Refining a nanobody against a Pseudomonas syringae DUF1652 protein

The target is a DUF1652 domain-containing protein from the Pseudomonas syringae group. Its site combines a strand, which offers backbone hydrogen bonds, with a neighboring helical surface of polar and hydrophobic side chains.

Target sequence: MFSKPDIQRVLETAFLPSKCECVVALDETFSVKLLHPESGDIQLYVKGLSLSEVESSRSIARLVLSLREQRDLMGLMDLSMRRLA

Starting nanobody: QVQLQESGGGLVQAGGSLRLSCTVSGRPLSDGAIGWFRQAAGKGREFVAAMRLSDGKTYHTDSVKGRFTISKDSAKNTMYLQMNSLKPEDTAVYYCAHAVVSSDDFSESQFVNWGQGTQVTVSS

Predicted structure:
């Protein structure tokens, strides 16, 4: 269904205003890096996503929701770590 | 909210076998990844094995490859770690953990939900 540039464009749009860097590796996996639009801090960096996760509109929507949830949970973990320091 | 409960740990002789279980509540075993980590006394927590739930692909660290097998029973919402040919070096607390994104990135930081751990002790 989707070309690699189409996948990148969909993910970039889904995460605005965050900057999204999507890279496809030779082993048919891809990575997603989400950056805070003002600070440039990495909000999420996931490697080794299977291209099977982006074979349909439904699978892409599920991936976007999962990435958002993981970003939010990782943000909460980071705040907890700072409070313990 | 996802909750994880390990079981099946215990004392076993070198060369023996154990099967660890990780029962998941609050989410079906169809999303994300489930991994097993272990922590020996005085050491950091290290990756052992994982399953990417979107396609069932499994991963093992080199020291357990061929000896440990990860599997799931979706009807019981349970993951298993079958541990064969156990060595004293496998002695550790074993944790199961869940990552929301189904990927092959098994760094500890990607796992956002953890069980409390189960002790495995392998005597010589």
């Amino acid at each position: 269904m989707f070309s690699k540039p189409d996948i990148q464009r969909v993910l970039e749009t889904a995460f605005l205003p965050s900057k999204c860097e999507c890279v496809v590796a030779l082993d048919e996996t891809f990575s997603v890096k989400l950056l805070h639009p003002e600070s440039g801090d990495i909000q999420l960096y996931v490697k080794g996503l299977s291209l099977s996760e982006v074979e349909s509109s439904r699978s892409i929507a599920r991936l976007v929701l999962s990435l958002r949830e993981q970003r939010d949970l990782m943000g909460l973990m980071d705040l907890s770590m700072r409070r313990l320091a | 909210q996802v909750q994880l409960q390990e079981s099946g740990g215990g004392l076993v002789q070198a060369g023996g076998s154990l099967r660890l279980s990780c029962t998941v509540s609050g989410r079906p075993l169809s999303d994300g990844a489930i991994g097993w980590f272990r922590q020996a006394a005085g050491k950091g927590r290290e990756f052992v094995a994982a399953m990417r739930l979107s396609d069932g692909k499994t991963y093992h660290t080199d020291s357990v490859k061929g000896r440990f097998t990860i599997s799931k029973d979706s009807a019981k919402n349970t993951m298993y770690l079958q541990m064969n040919s156990l060595k004293p070096e496998d002695t550790a607390v074993y944790y199961c953990a869940h990552a929301v994104v189904s990927s092959d990135d098994f760094s500890e930081s990607q796992f956002v939900n953890w069980g409390q751990g189960t002790q495995v002790t392998v005597s010589s």

All structures are computed, as is every judgment that a swap strengthens or weakens binding; nothing is measured. Residues are numbered sequentially along each chain, not by an antibody scheme. At the start, the binder's CDR3 loop supplies most contacts, reaching target Tyr45 to Leu49 on the strand and Ser66 to Met77 on the helix. Each step modifies the incumbent, the best design so far.

1. Arg27→Lys/Arg52→Lys/Ser54→Phe/Ser103→Arg alters all three binder loops. Arg27 in CDR1 forms a salt bridge with target Glu69. In CDR2, Arg52 grazes target Ser50 and Ser54 hydrogen-bonds to Glu53, while Ser103 in CDR3 rests on Leu49. The predicted binding call is a loss, and the incumbent stays. The variant has no reliable pose, so disruption of the polar contacts is only a possible cause.

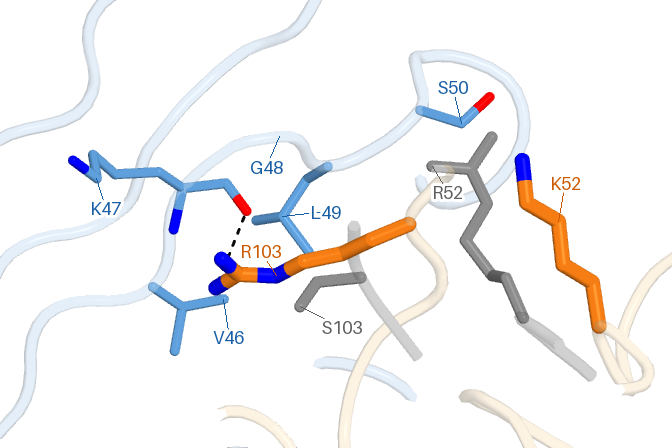
Binder Ser103→Arg and Arg52→Lys near target Val46 to Ser50, with old side chains gray, new ones orange and target residues blue. Here and below, any dashes link polar atoms that lie close in one sampled model; the description keeps to bonds found in a majority of the models.

2. Ser102→Trp/Ser103→Asn enlarges adjacent CDR3 residues. Ser102 lightly brushes target Leu49 and Glu53, and Ser103 lies against Leu49. This pair tends to worsen modelled binding and is dropped. No dependable contacts emerge to show which swap is responsible.

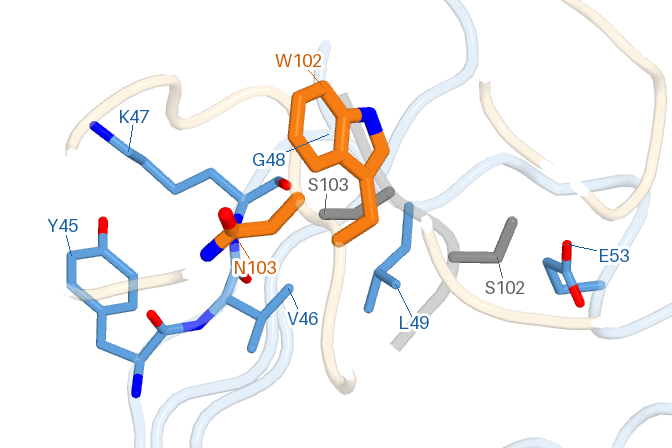
Binder Ser102→Trp/Ser103→Asn overlaid on the incumbent's pose, beside target Tyr45 to Leu49 and Glu53.

3. Val100→Asp/Asp104→Asn moves a negative charge along CDR3. Val100 contacts target Ser66 and Glu69 and bonds through its backbone to Gln70; Asp104 pairs backbone to backbone with target Gly48. Checked in silico, the variant looks like a downgrade. Its placement is uncertain, but a carboxylate near Glu69 would plausibly be repelled.

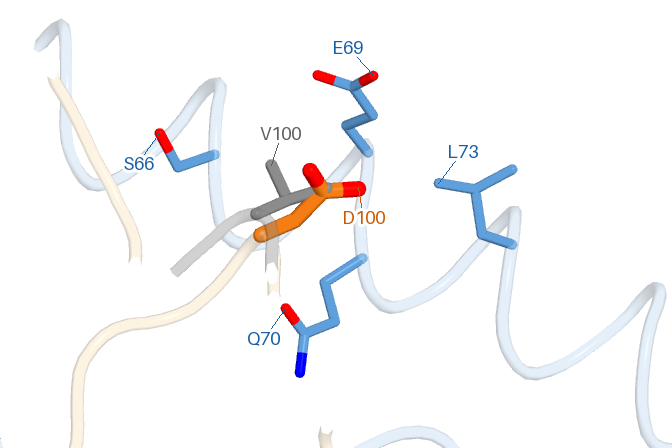
Binder Val100→Asp beside target Ser66, Glu69, Gln70 and Leu73.

4. Ser54→Lys/Asp105→Glu replaces the CDR2 serine bonded to target Glu53 and the CDR3 aspartate lying against target Lys47. When these swaps enter the incumbent, predicted binding is weakened. Both offer a charge opposite to that of their target neighbor, yet no trustworthy pose results, and the contacts leave the loss unexplained.

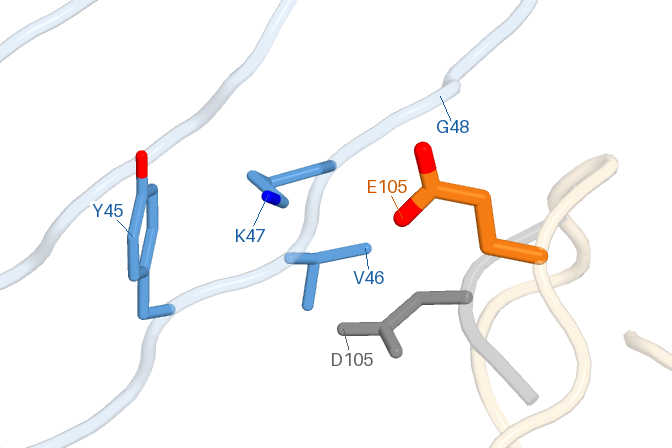
Binder Asp105→Glu beside target Tyr45 to Gly48.

5. Asp105→Ser/Val112→Leu removes the charge beside target Lys47 and lengthens the CDR3 valine that sits on target Leu73 and Met77. The variant's modelled grip loosens, and its position is unresolved. Either lost attraction to the lysine or crowding at the helix could contribute.

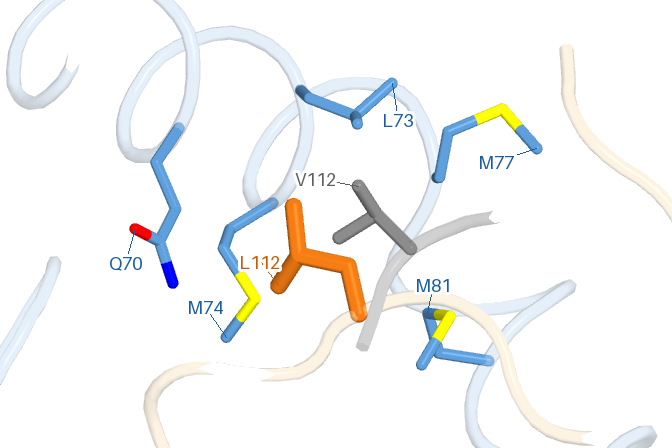
Binder Val112→Leu among target Gln70, Leu73, Met74, Met77 and Met81.

6. Ser103→Asn alone changes the serine resting on target Leu49. In binding terms, the variant is predicted to be impaired. The loss belongs to this one swap, although no convincing pose shows why. The larger amide may fit poorly in the loop as it currently sits.

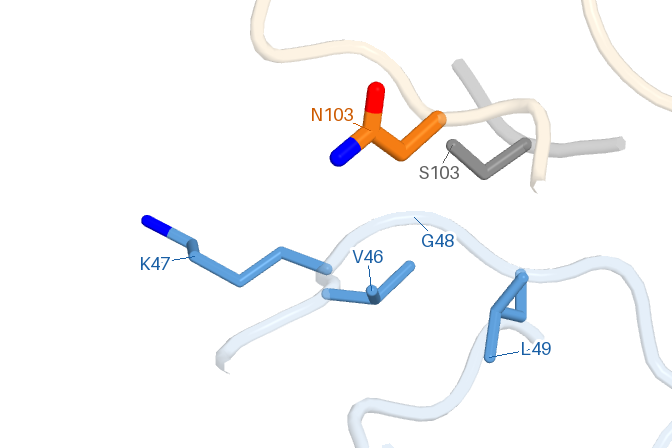
Binder Ser103→Asn beside target Val46 to Leu49.

7. Arg52→Gly/Ser54→Thr removes the CDR2 side chain that skims target Ser50 and adds a methyl group to the one bonded to Glu53. The computed call is a loss, so the starting design remains the incumbent. Without a settled pose, a floppier loop or a displaced hydroxyl can only be suggested as the cause.

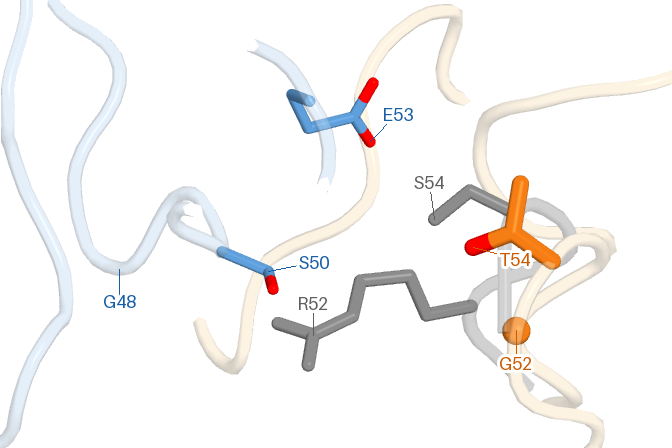
Binder Arg52→Gly/Ser54→Thr near target Gly48, Ser50 and Glu53.

8. Val100→Pro/Gln110→Phe changes two CDR3 residues that hydrogen-bond to target Gln70. Val100 also touches Ser66 and Glu69, while Gln110 bonds to the backbone of target Tyr45. This pair tends to improve predicted binding and becomes the incumbent. Pro100 lies against Glu69 and Gln70, and Phe110 covers target Val46 and Gln70, keeping its backbone bond to the latter. The other bonds of Gln110 disappear, as does the one from binder Asp104 to target Gly48. Hydrophobic burial and a stiffer loop may outweigh these losses, but neither swap is tested alone.

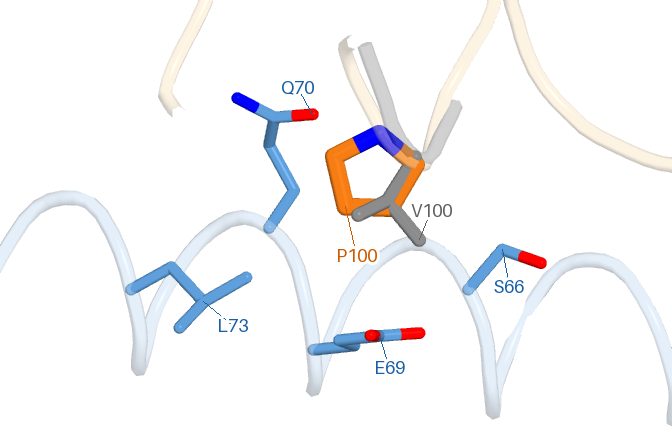
Binder Val100→Pro beside target Ser66, Glu69, Gln70 and Leu73.

9. Val101→His/Ser103→Ala/Phe110→Ala/Val112→Glu spans CDR3. Val101 nestles among target Val46, Ser66, Leu67 and Gln70, and Ser103 now bonds to the backbone of target Lys47. Phe110 contacts Val46 and Gln70, and Val112 contacts Leu73 and Met77. In silico, this looks like a severe downgrade. No credible pose remains, probably because several hydrophobic contacts become polar or shrink at once.

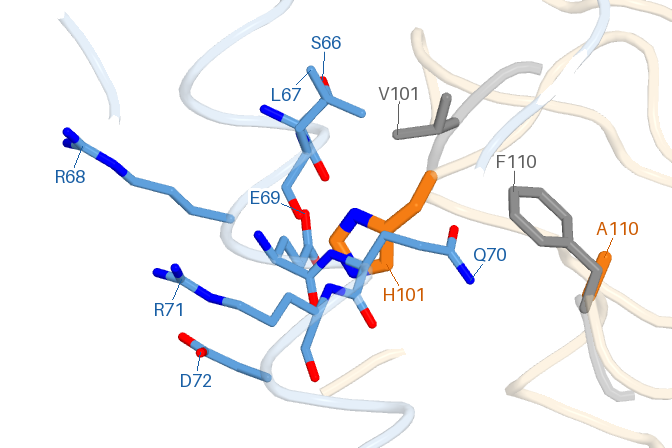
Binder Val101→His and Phe110→Ala overlaid on the incumbent's pose, beside target Ser66 to Asp72.

10. Ser103→Trp/Asn113→Leu replaces the serine bonded to the target's Lys47 backbone and a CDR3 asparagine that just reaches target Leu73. When the pair is introduced, modelled binding is greatly weakened. The variant cannot be placed with confidence; an indole may be too bulky so close to the strand.

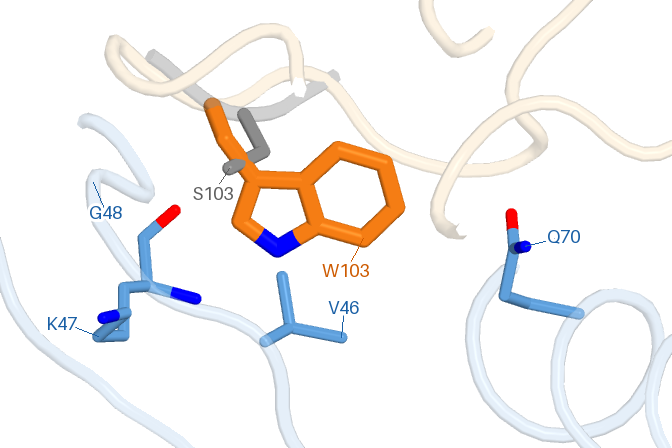
Binder Ser103→Trp overlaid on the incumbent's pose, near target Val46, Lys47, Gly48 and Gln70.

11. Val112→Trp enlarges the side chain seated on target Leu73 and Met77. The predicted grip loosens sharply, and no reliable pose is found. Together with the leucine variant of step 5, this isolated swap suggests that the patch has room for only a compact side chain.

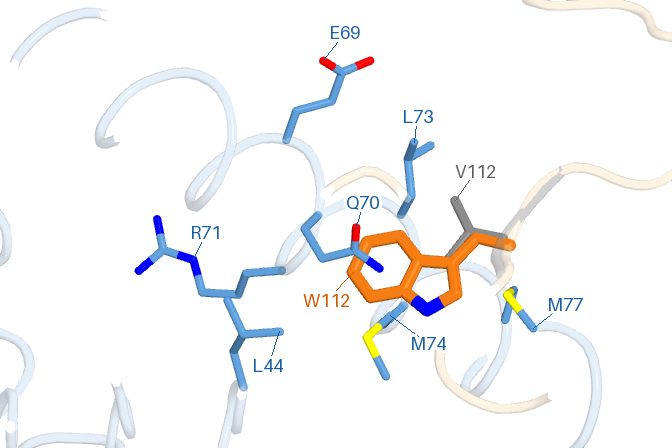
Binder Val112→Trp overlaid on the incumbent's pose, near target Leu44, Gln70, Leu73, Met74 and Met77.

12. Arg27→Asp/Pro100→Leu/Ser103→Gly/Phe110→Leu reverses the charge paired with target Glu69. It also replaces the proline on Glu69 and Gln70, the serine bonded to Lys47, and the ring on Val46 and Gln70. Computed binding is badly impaired. The new contacts are uncertain, but repulsion from Glu69 and reduced packing at position 110 are plausible contributors.

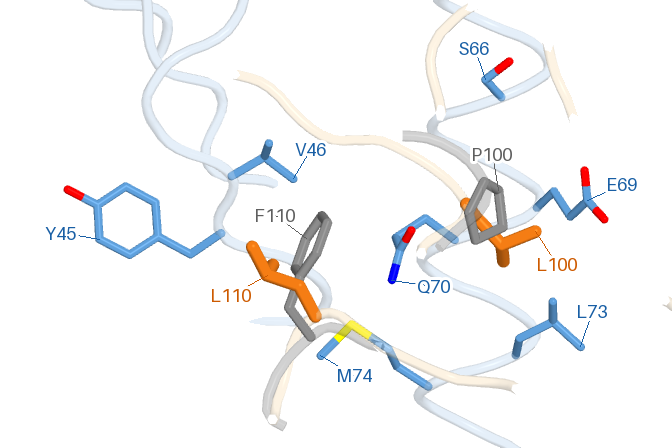
Binder Pro100→Leu and Phe110→Leu overlaid on the incumbent's pose, near target Val46, Glu69, Gln70 and Met74.

13. Ser102→Trp alone replaces a serine in marginal contact with target Gly48, Leu49 and Glu53. The predicted call is a gain, and the swap is carried forward. Trp102 itself only skims target Val46 to Leu49. Elsewhere, binder Ser103 gains contact with Val46 and Phe110 with target Met74, while Val101 loses its backbone bond to target Gln70. The benefit may therefore be indirect, through a resettling of the loop. In step 2, the same swap had a partner and a different background.

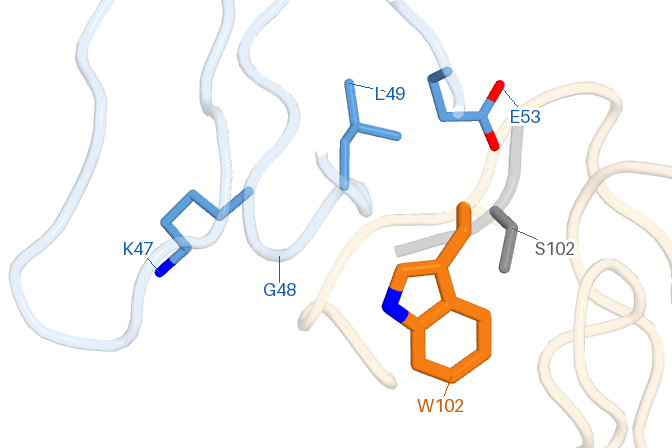
Binder Ser102→Trp beside target Lys47, Gly48, Leu49 and Glu53.

14. Asp31→Trp/Arg52→Gly/Ser54→Pro/Phe110→Asp involves all three loops. Asp31 in CDR1, Arg52 and Ser54 merely brush target Arg62, Gly48 and Glu53, respectively, whereas Phe110 presses against Val46, Gln70 and Met74. This combination tends to worsen modelled binding greatly and is discarded. No firm pose is available, but a charge in the phenylalanine's largely hydrophobic seat is a likely cost.

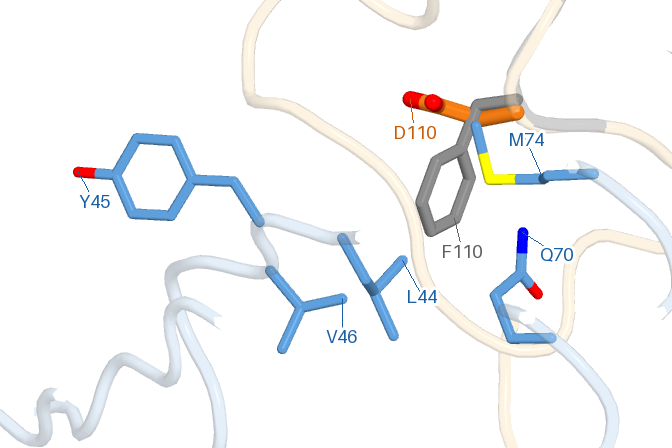
Binder Phe110→Asp overlaid on the incumbent's pose, among target Leu44, Tyr45, Val46, Gln70 and Met74.

15. Asp31→Leu/Asp55→Ser/Ser103→Asn/Phe106→Leu again spans the loops. Asp31 grazes target Arg62, and Ser103 touches Val46 and bonds to the Lys47 backbone. Binder Asp55 in CDR2 and Phe106 in CDR3 make no lasting contact. Checked in silico, the variant looks like an upgrade and becomes the incumbent. Leu31 now lies against Arg62, and Asn103 bonds to the backbones of target Tyr45 and Lys47; Ser55 and Leu106 stay out of steady contact. Binder Arg52 gains a bond to the Gly48 backbone and a salt bridge with Glu53, to which Ser54 also bonds again. Asparagine was unfavorable in step 6, so either the remodelled loop now presents its amide to the strand better or the other swaps compensate.

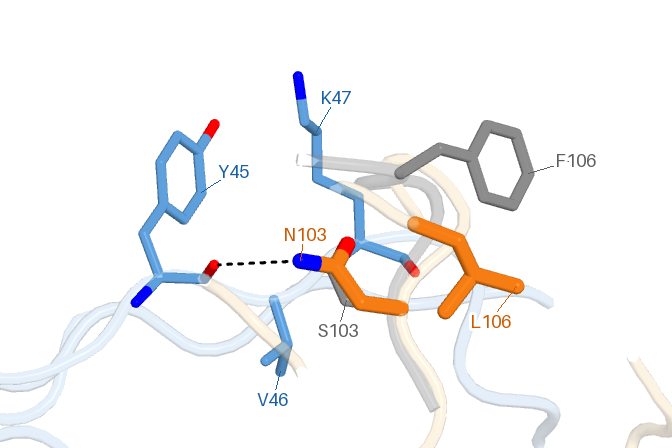
Binder Ser103→Asn and Phe106→Leu with target Tyr45, Val46 and Lys47.

16. Pro100→Tyr/Val101→Ile enlarges two residues facing the helix. Pro100 contacts target Ser66, Glu69 and Gln70; Val101 contacts Ser66, Leu67 and Gln70, with its backbone bond to Gln70 present again. When these swaps are introduced, predicted binding is improved, and both are kept. Tyr100 bonds through its backbone to Ser66 and Gln70 and spreads over Glu69, Gln70 and Leu73. Ile101 gives up the backbone bond but extends to target Leu49. In CDR1, Leu29 gains contact with target Leu65 and Ser66, and Leu31 with Leu63. The broader packing probably offsets the loss of binder Arg27's salt bridge and of a contact between binder Val112 and target Met74.

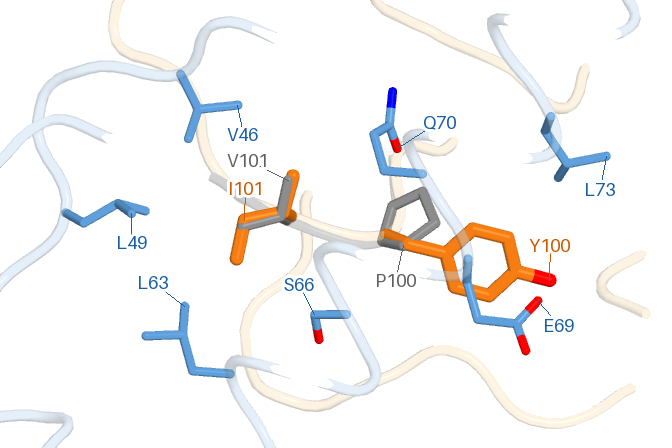
Binder Pro100→Tyr/Val101→Ile among target Leu49, Leu63, Ser66, Glu69, Gln70 and Leu73.

The best design combines steps 8, 13, 15 and 16, giving Asp31→Leu/Asp55→Ser/Val100→Tyr/Val101→Ile/Ser102→Trp/Ser103→Asn/Phe106→Leu/Gln110→Phe. It is predicted to bind far better than the start, with a confidently modelled interface.

Final nanobody: QVQLQESGGGLVQAGGSLRLSCTVSGRPLSLGAIGWFRQAAGKGREFVAAMRLSSGKTYHTDSVKGRFTISKDSAKNTMYLQMNSLKPEDTAVYYCAHAYIWNDDLSESFFVNWGQGTQVTVSS

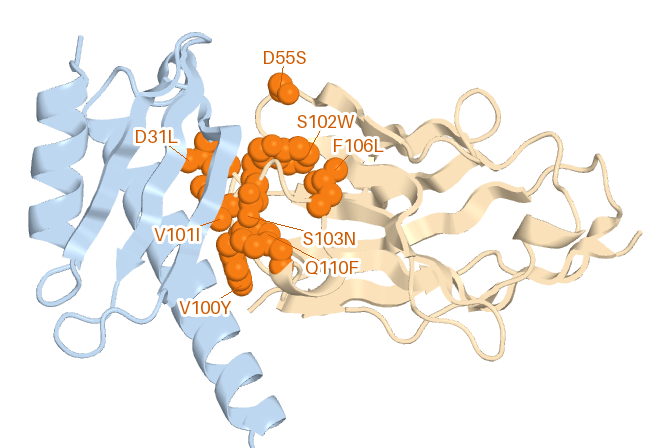
The final complex, with the target pale blue, the binder pale orange and side chains that differ from the start as orange spheres.

The predictions favor a binder that surrounds target Gln70 with hydrophobic side chains while hydrogen-bonding to it through the backbone. Aromatic residues at binder positions 100 and 110 and a branched aliphatic residue at 101 form this core. A compact valine at 112 suits target Leu73 and Met77, and leucines at 29 and 31 extend the packing along the helix.

Along the target strand, the models favor bonds to the backbone, made by binder Asn103, the main chain of Asp104, and Arg52. That arginine and the small hydroxyl-bearing Ser54 also engage target Glu53.

The predictions disfavor tryptophan at binder position 112. With less certainty, because the swaps come in groups, they also disfavor acids at 100, 110 or 112, smaller side chains in place of Phe110, very bulky ones at 103, and replacement of Arg52 or Ser54. These preferences can depend on context: Trp102 and Asn103 lower predicted binding in the starting loop, yet both belong to the best design.